Shaping a minibinder against an archaeal dephospho-CoA kinase

An aspartate on a surface loop offers a negative charge right beside a patch of prolines, so a binder settling here must suit both polar and greasy chemistry. The target is an archaeal GTP-dependent dephospho-CoA kinase, possibly one domain of it, and the binder is a 78-residue miniprotein. Nothing here is measured in a lab: the structures are modelled, and each effect is called from a computed assessment of the interface.

Target sequence: MFEKDLVLPSRLRREFKEPLGIELYDSDLESFSEETPLITVGDVVSLTFRRRGMRPDLSIYDGSTERREMTEFAQLVQDEPKDEAVNPAGTITAELADAVRRSIEGTGSGLLLVHGEEDLALLPCIILSPPGTRIVYGWPGKCMMLVTTDESIQMKATEMVARMEEIE

Starting binder: QKKKKNRFGKKLTEEEEKLLKFVKKMLPIRKKALKSLRKKEAELPDSDKEKKKKINKWIKLGEKYIKHLEKKKKELEQ

Computed backbone of the complex, before any changes:
Amino acid sequence: MFEKDLVLPSRLRREFKEPLGIELYDSDLESFSEETPLITVGDVVSLTFRRRGMRPDLSIYDGSTERREMTEFAQLVQDEPKDEAVNPAGTITAELADAVRRSIEGTGSGLLLVHGEEDLALLPCIILSPPGTRIVYGWPGKCMMLVTTDESIQMKATEMVARMEEIE
Amino acid sequence: QKKKKNRFGKKLTEEEEKLLKFVKKMLPIRKKALKSLRKKEAELPDSDKEKKKKINKWIKLGEKYIKHLEKKKKELEQ
Repeated sequence: MFEKDLVLPSRLRREFKEPLGIELYDSDLESFSEETPLITVGDVVSLTFRRRGMRPDLSIYDGSTERREMTEFAQLVQDEPKDEAVNPAGTITAELADAVRRSIEGTGSGLLLVHGEEDLALLPCIILSPPGTRIVYGWPGKCMMLVTTDESIQMKATEMVARMEEIE
Repeated sequence: QKKKKNRFGKKLTEEEEKLLKFVKKMLPIRKKALKSLRKKEAELPDSDKEKKKKINKWIKLGEKYIKHLEKKKKELEQ
């Protein structure tokens, strides 16, 4: 699984942009448990948790604004140990998935800087983590999304990945 | 719904067959992860309580899920 680089065909882009999980608001974070692993995907989401004094078990970010400037999260963590992976837009590279797997296997740093785009990293996070893992992503408008992984959403994510195209 | 027999003649629904395939795919992944996590936890000095705490969150979920997957596999194969 994730042994080759995967590319999302253009025909599937809209379907893959449909949100997974439930809406999570800033007010919900006051009672947010730290009993289970937490993964954040995206610079804004990762910064939100750090600003509240929480440190996710894995934060995945690309470090760049739309204007190609360093994000506030990237500045905050620039001196912290981090793993890195190359992941072009519209792909899940084997390198990215391997970095996610290493974090879940306890051999990562807890920070993963993506050279490219990190949004599709949500899928390997869902598939490779044990059920009960919480994954927070996205900040379109004013809302984060929370996935608490279970077999159902892991099977759905596996089917989504199976529809991507492998690069030889 | 179409059913396929296991080795004891039990028919599985299409949903049960899909689940069994998924369980068989996930077990080695979960076992590899748990082995790696336990090795890392044992390598950490006892004084490194924060890192041990973080690793033990992963271990706890991994142990629970492997037990669940083994039970599910046995149920679907009988």

That aspartate is the target's Asp57, and the prolines are its Pro37, Pro130 and Pro131. The binder's second helix lies across this region, while its first helix reaches the target's Met1, Glu105, Leu128 and Met155. Each mutant is made from the best design so far, called the working design, and compared with it.

What does Lys54→Ser do in the binder's second helix? Prediction: it stabilizes the complex. The lysine forms a salt bridge with the target's Asp57 and a hydrogen bond to the backbone of target Arg55. Serine gives these up for a hydrogen bond to Asp57. Elsewhere, binder Leu37 gains a backbone-to-backbone hydrogen bond with target Glu105, and binder Lys51 bonds to the backbone of target Gly108. A short side chain may let the helices settle more snugly while still satisfying the aspartate. Ser54 enters the working design.

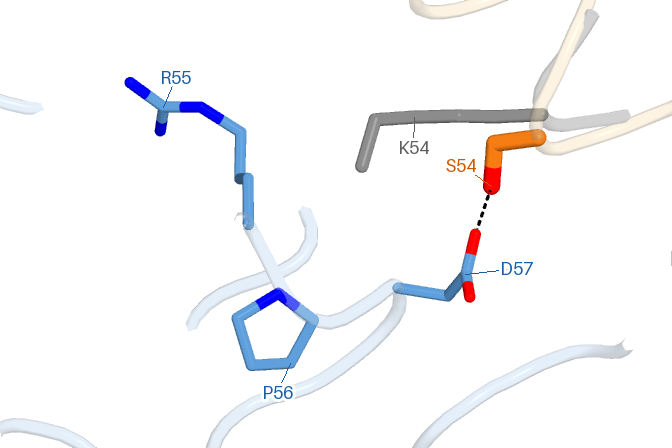
Binder Lys54→Ser beside target Arg55, Pro56 and Asp57, with the old side chain in gray, the new one in orange and target residues in blue. Here and below, any dashes link polar atoms that lie close in one sampled model; the discussion ignores those that don't recur across predictions.

How about Lys11→Ile, in the loop before the binder's first helix? Prediction: affinity is essentially unchanged. Neither side chain keeps up any contact with the target, so trading a charge for a hydrocarbon presumably has nothing to act on. Lys11 stays.

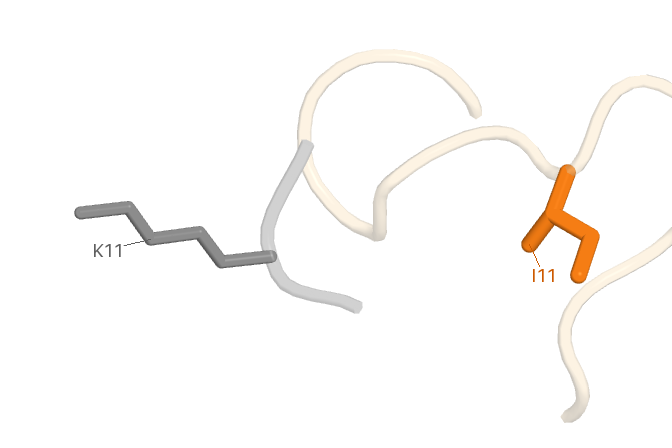
Binder Lys11→Ile, with the old binder laid onto the new pose and no target residue near enough to draw.

What follows from Ala33→Thr + Lys40→Thr + Glu41→Leu, all in the first helix? Prediction: the mutant comes out behind. Binder Ala33 only grazes target Glu105, whereas threonine rests against both Ile104 and Glu105. Thr40 sits closer to target Gly106 than the lysine does, and position 41 makes no lasting contact either way. Binder Arg30 gains hydrogen bonds to the backbone of target Ile127 and Ser129 but leaves Pro130, and binder Ile55 meets target Gly106. These mostly added contacts do not explain the setback. Threonine's modest taste for helices could contribute, but no single change can be blamed, and none is kept.

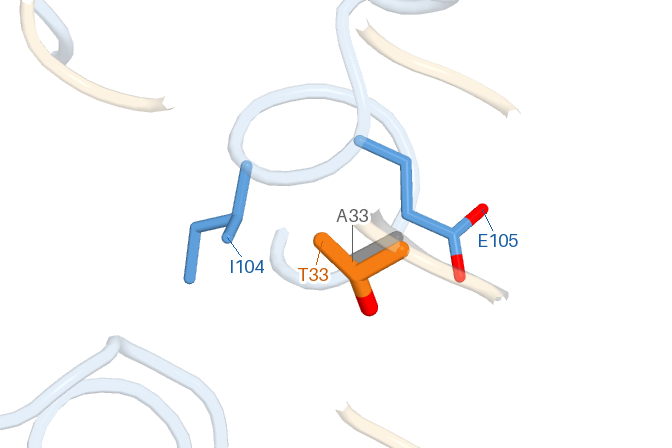
Binder Ala33→Thr with target Ile104 and Glu105.

Does Lys53→Arg, in the second helix, make a difference? Prediction: it comes out level with the working design. The binder's lysine merely brushes target Glu34, and arginine finds no stable partner. The charge is conserved and little contact is at stake, so lysine remains.

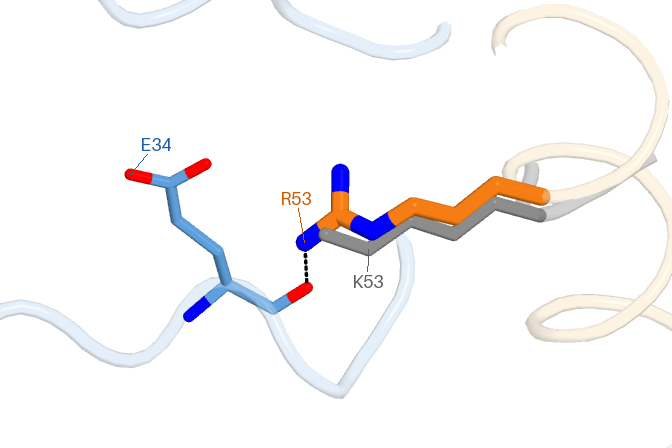
Binder Lys53→Arg near target Glu34.

Where does Arg30→His + Asp46→Lys + Trp58→Phe lead, with changes in the first helix, the connecting loop and the second helix? Prediction: it is expected to enhance affinity. Binder Arg30 bonds to the backbone of target Leu128 and leans on Pro130. Histidine bonds instead to the backbone of Ile127 and nestles against Leu128 and Ser129. Binder position 46 stays clear of the target despite its reversed charge.

Binder Phe58 retains the tryptophan's contacts with target Pro37, Asp57, Ile104 and Pro130, while giving up Ile39 and Thr133. Binder Met26 now reaches target Ile127, and binder Tyr65 gains a hydrogen bond to target Gln154. More compact side chains may seat the helices better, though the credit belongs to the set. All three changes are carried forward.

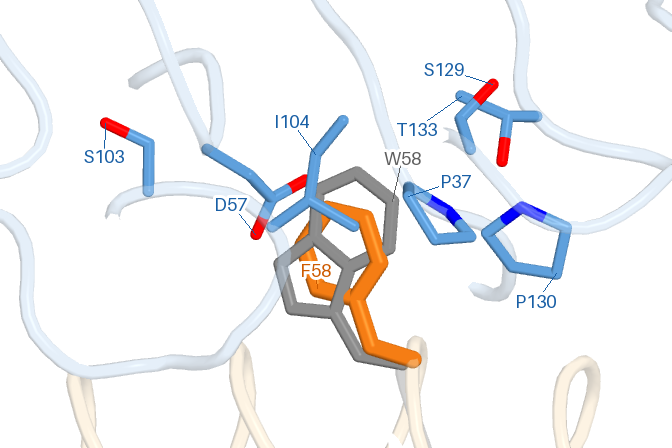
Binder Trp58→Phe among target Pro37, Asp57, Ile104, Pro130 and Thr133.

What happens with His30→Tyr + Lys57→Arg + Phe58→Tyr? Prediction: the complex is destabilized. Binder Tyr30 keeps the hydrogen bond to the backbone of target Ile127 and adds bonds to the Ser129 backbone and to Gln154, but lacks histidine's close fit against Leu128 and Ser129. Like the lysine, binder Arg57 lies along target Glu35, Thr36 and Pro37 and pairs with target Asp57. Binder Tyr58 has the same neighbours as phenylalanine, and binder Leu61 picks up target Thr36. Position 30 shifts most, which makes it a suspect: new hydrogen bonds may not repay lost packing. The working design stands.

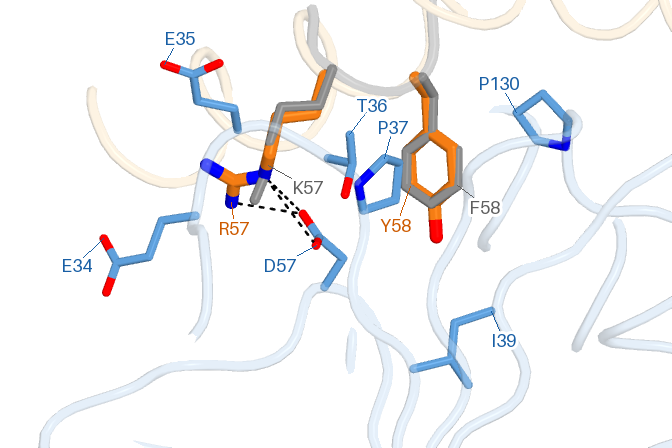
Binder Phe58→Tyr and Lys57→Arg with target Glu35, Thr36, Pro37, Asp57 and Pro130.

And Lys32→Arg + Lys53→Arg + Phe58→Tyr, spread over both helices? Prediction: it neither stabilizes nor destabilizes the complex appreciably. Binder Arg32 reaches target Glu105 to form a salt bridge, yet remains near the like charge of target Arg101. Binder Lys53 has a salt bridge to target Glu34 in the current working design, and arginine loses it. Binder Tyr58 preserves the ring's contacts. Gain and loss might cancel, or each might simply matter little. Nothing is adopted.

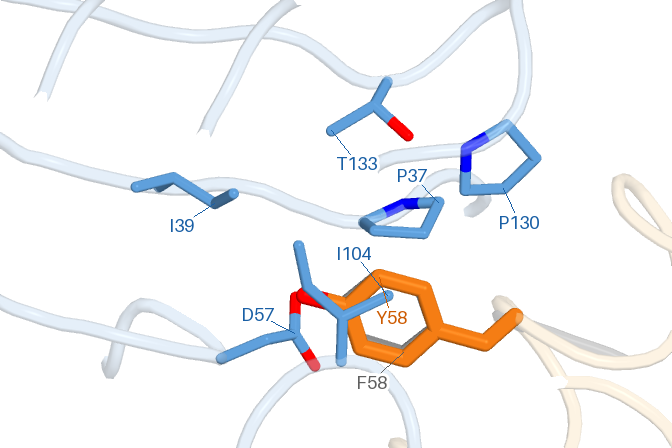
Binder Phe58→Tyr among target Pro37, Ile39, Asp57, Ile104, Pro130 and Thr133.

What does Lys53→Arg do alone in the present working design? Prediction: no real shift in affinity. The salt bridge to target Glu34 fades to a glancing contact, apparently at no cost. Water and dissolved ions compete for surface charges, which may be why this pair is dispensable. Lys53 is retained.

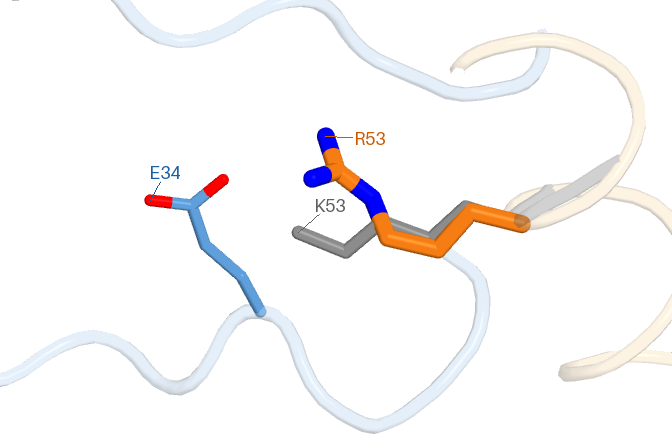
Binder Lys53→Arg alongside target Glu34.

How does the second helix take Ser54→Tyr? Prediction: this change is expected to reduce affinity sharply. The ring presses against target Asp57 without making serine's hydrogen bond. Binder Lys51 also loses its bond to the backbone of target Gly108, and binder Lys53 its bridge to target Glu34. Because this is a lone change, the lesson is direct: a hydroxyl on a bulky ring does not substitute for serine's, probably because the ring crowds the site and displaces its neighbours. Ser54 stays.

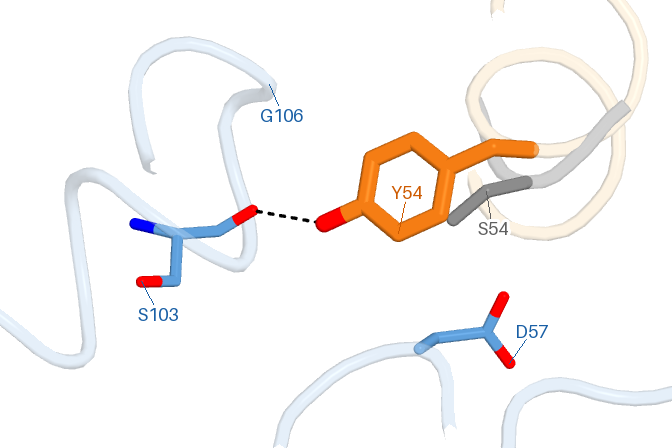
Binder Ser54→Tyr with target Asp57, Ser103 and Gly106.

What should we expect of Lys40→Thr + Lys57→Arg + Phe58→Tyr? Prediction: the mutant comes out about even. Binder Thr40 settles against target Gly106, which lysine only skims, while binder Arg57 and Tyr58 keep their predecessors' partners. Binder Leu61 gains target Thr36, and the bridge from binder Lys53 to target Glu34 disappears. Since Arg57 and Tyr58 are tolerated here, Tyr30 looks the likelier cause of their earlier setback, though it is not tested alone. The working design is unchanged.

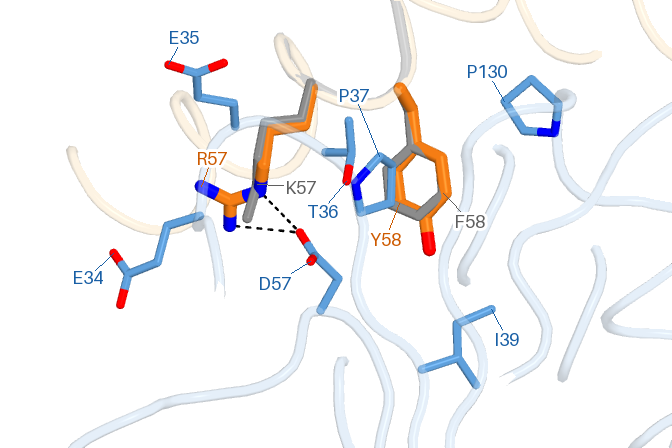
Binder Phe58→Tyr and Lys57→Arg beside target Glu34, Thr36, Pro37, Asp57 and Pro130.

Suppose we make Lys18→Arg + Ser54→Ala + Leu61→Ala, the first in the first helix and the others in the second? Prediction: the mutant falls far behind. Binder Arg18 trades a faint contact with target Met155 for a salt bridge to Glu159. Binder Ala54, however, has no hydroxyl to offer target Asp57. Binder Leu61 spans target Pro37, Pro130 and Gly132, and alanine reaches only Pro130. Binder His30 also slips off target Leu128, and binder Lys51 lets go of target Gly108. A lost hydrogen bond and a hollowed hydrophobic patch plausibly outweigh the new ion pair, although their shares cannot be separated. The set is discarded.

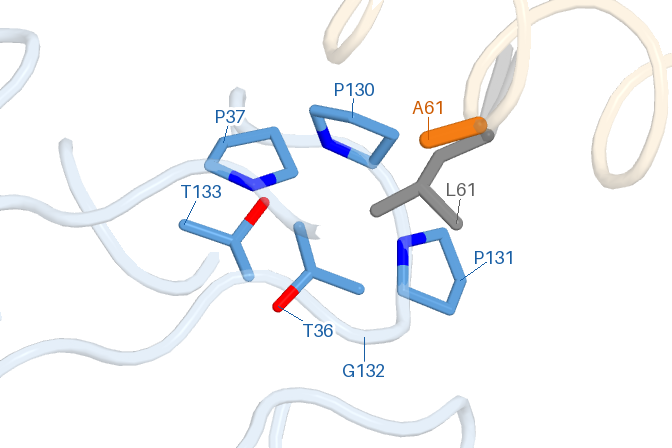
Binder Leu61→Ala facing target Pro37, Pro130, Pro131 and Gly132.

What does Lys32→Arg contribute by itself in the first helix? Prediction: the complex is about as stable as before. Arginine lies against target Glu105 and forms a salt bridge with it, but, like lysine, sits near target Arg101. A new ion pair in such mixed surroundings seems to be worth little, and Lys32 remains.

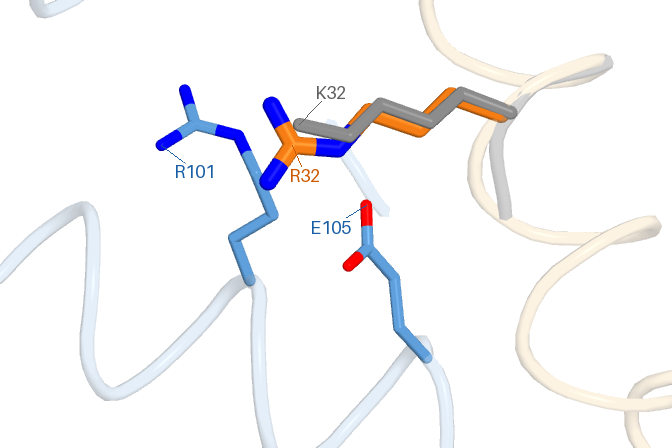
Binder Lys32→Arg with target Arg101 and Glu105.

How does Ser54→Lys + Leu61→Phe + His68→Asn fare, all along the second helix? Prediction: it is expected to reduce affinity. Binder Lys54 touches target Asp57 and bonds to its backbone, while the link from binder Lys51 to target Gly108 is lost. Binder Phe61 keeps leucine's contacts and adds target Thr36. Binder Asn68 drops histidine's hydrogen bond to target Glu151, which binder Lys72 now engages through a salt bridge. Undoing the earlier gain at position 54 could account for the result, so it says little about Phe61 or Asn68 individually. None is carried forward.

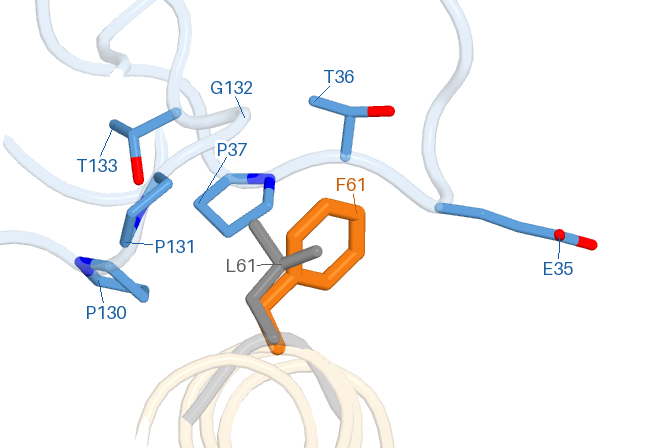
Binder Leu61→Phe among target Thr36, Pro37, Pro130 and Gly132.

What comes of Ser36→Ala in the first helix? Prediction: it comes out on a par with the working design. Alanine still rests against target Glu105 but cannot make serine's hydrogen bond to that residue's backbone. The bond appears expendable, or perhaps alanine's preference for helices compensates. Serine is kept.

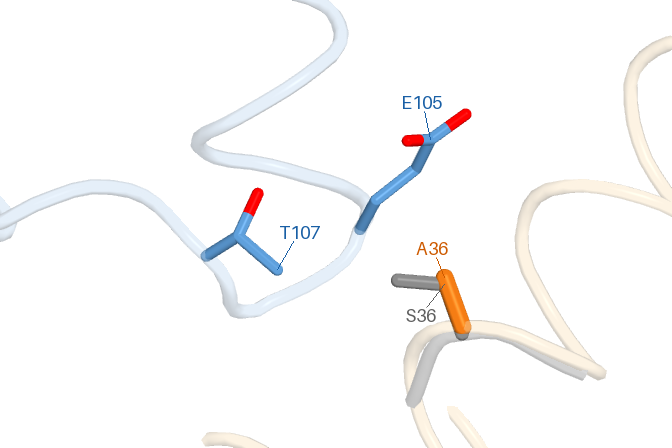
Binder Ser36→Ala near target Glu105 and Thr107.

What about the binder's Lys57→Arg on its own? Prediction: affinity holds roughly steady. Both side chains run along target Glu35, Thr36 and Pro37 and form a salt bridge with target Asp57, so either long, positive residue seems to serve. Binder Lys53 loses target Glu34, again without evident penalty. Lysine stays.

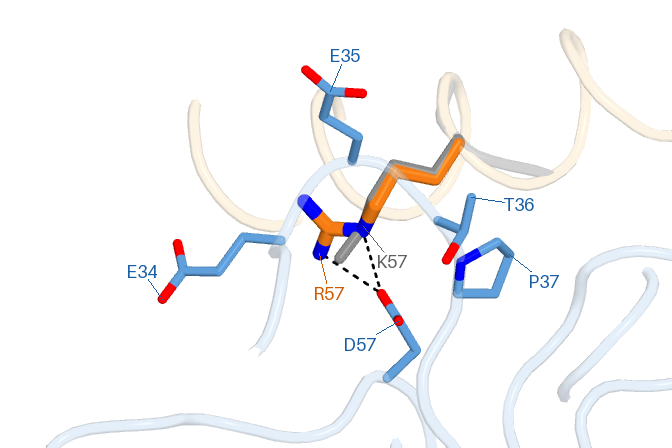
Binder Lys57→Arg with target Glu34, Glu35, Thr36, Pro37 and Asp57.

The best design overall carries Arg30→His + Asp46→Lys + Lys54→Ser + Trp58→Phe. It comes out ahead of the starting binder in the prediction, and its interface is modelled with confidence.

Final binder: QKKKKNRFGKKLTEEEEKLLKFVKKMLPIHKKALKSLRKKEAELPKSDKEKKKSINKFIKLGEKYIKHLEKKKKELEQ

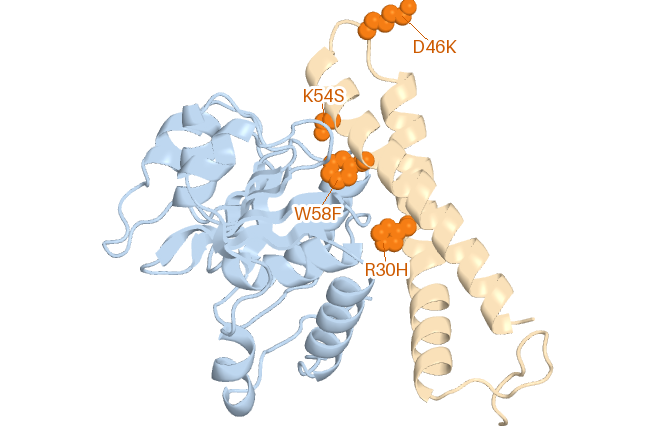
The whole final complex, with the target in pale blue, the binder in pale orange and side chains that differ from the start as orange spheres.

What, then, does this target want? Around its Asp57, the predictions favor a small hydrogen-bond donor, serine, at binder position 54, and a long positive side chain at binder position 57. Over the target's Pro37 and Pro130, they favor an aromatic ring at binder position 58, phenylalanine or apparently tyrosine, with a substantial hydrophobic residue such as leucine at 61. Histidine at binder position 30 suits the target's Ile127 to Ser129 stretch, though that evidence comes from combined changes. Binder Phe22, Met26 and Tyr65 also support the modelled interface but are never varied.

The predictions argue most clearly against bulk at binder position 54, and more tentatively against shrinking 61 or placing tyrosine at 30. Swapping lysine for arginine at binder positions 32, 53 or 57 brings no computed benefit. A close fit around the target's aspartate and prolines appears to matter more than extra surface salt bridges.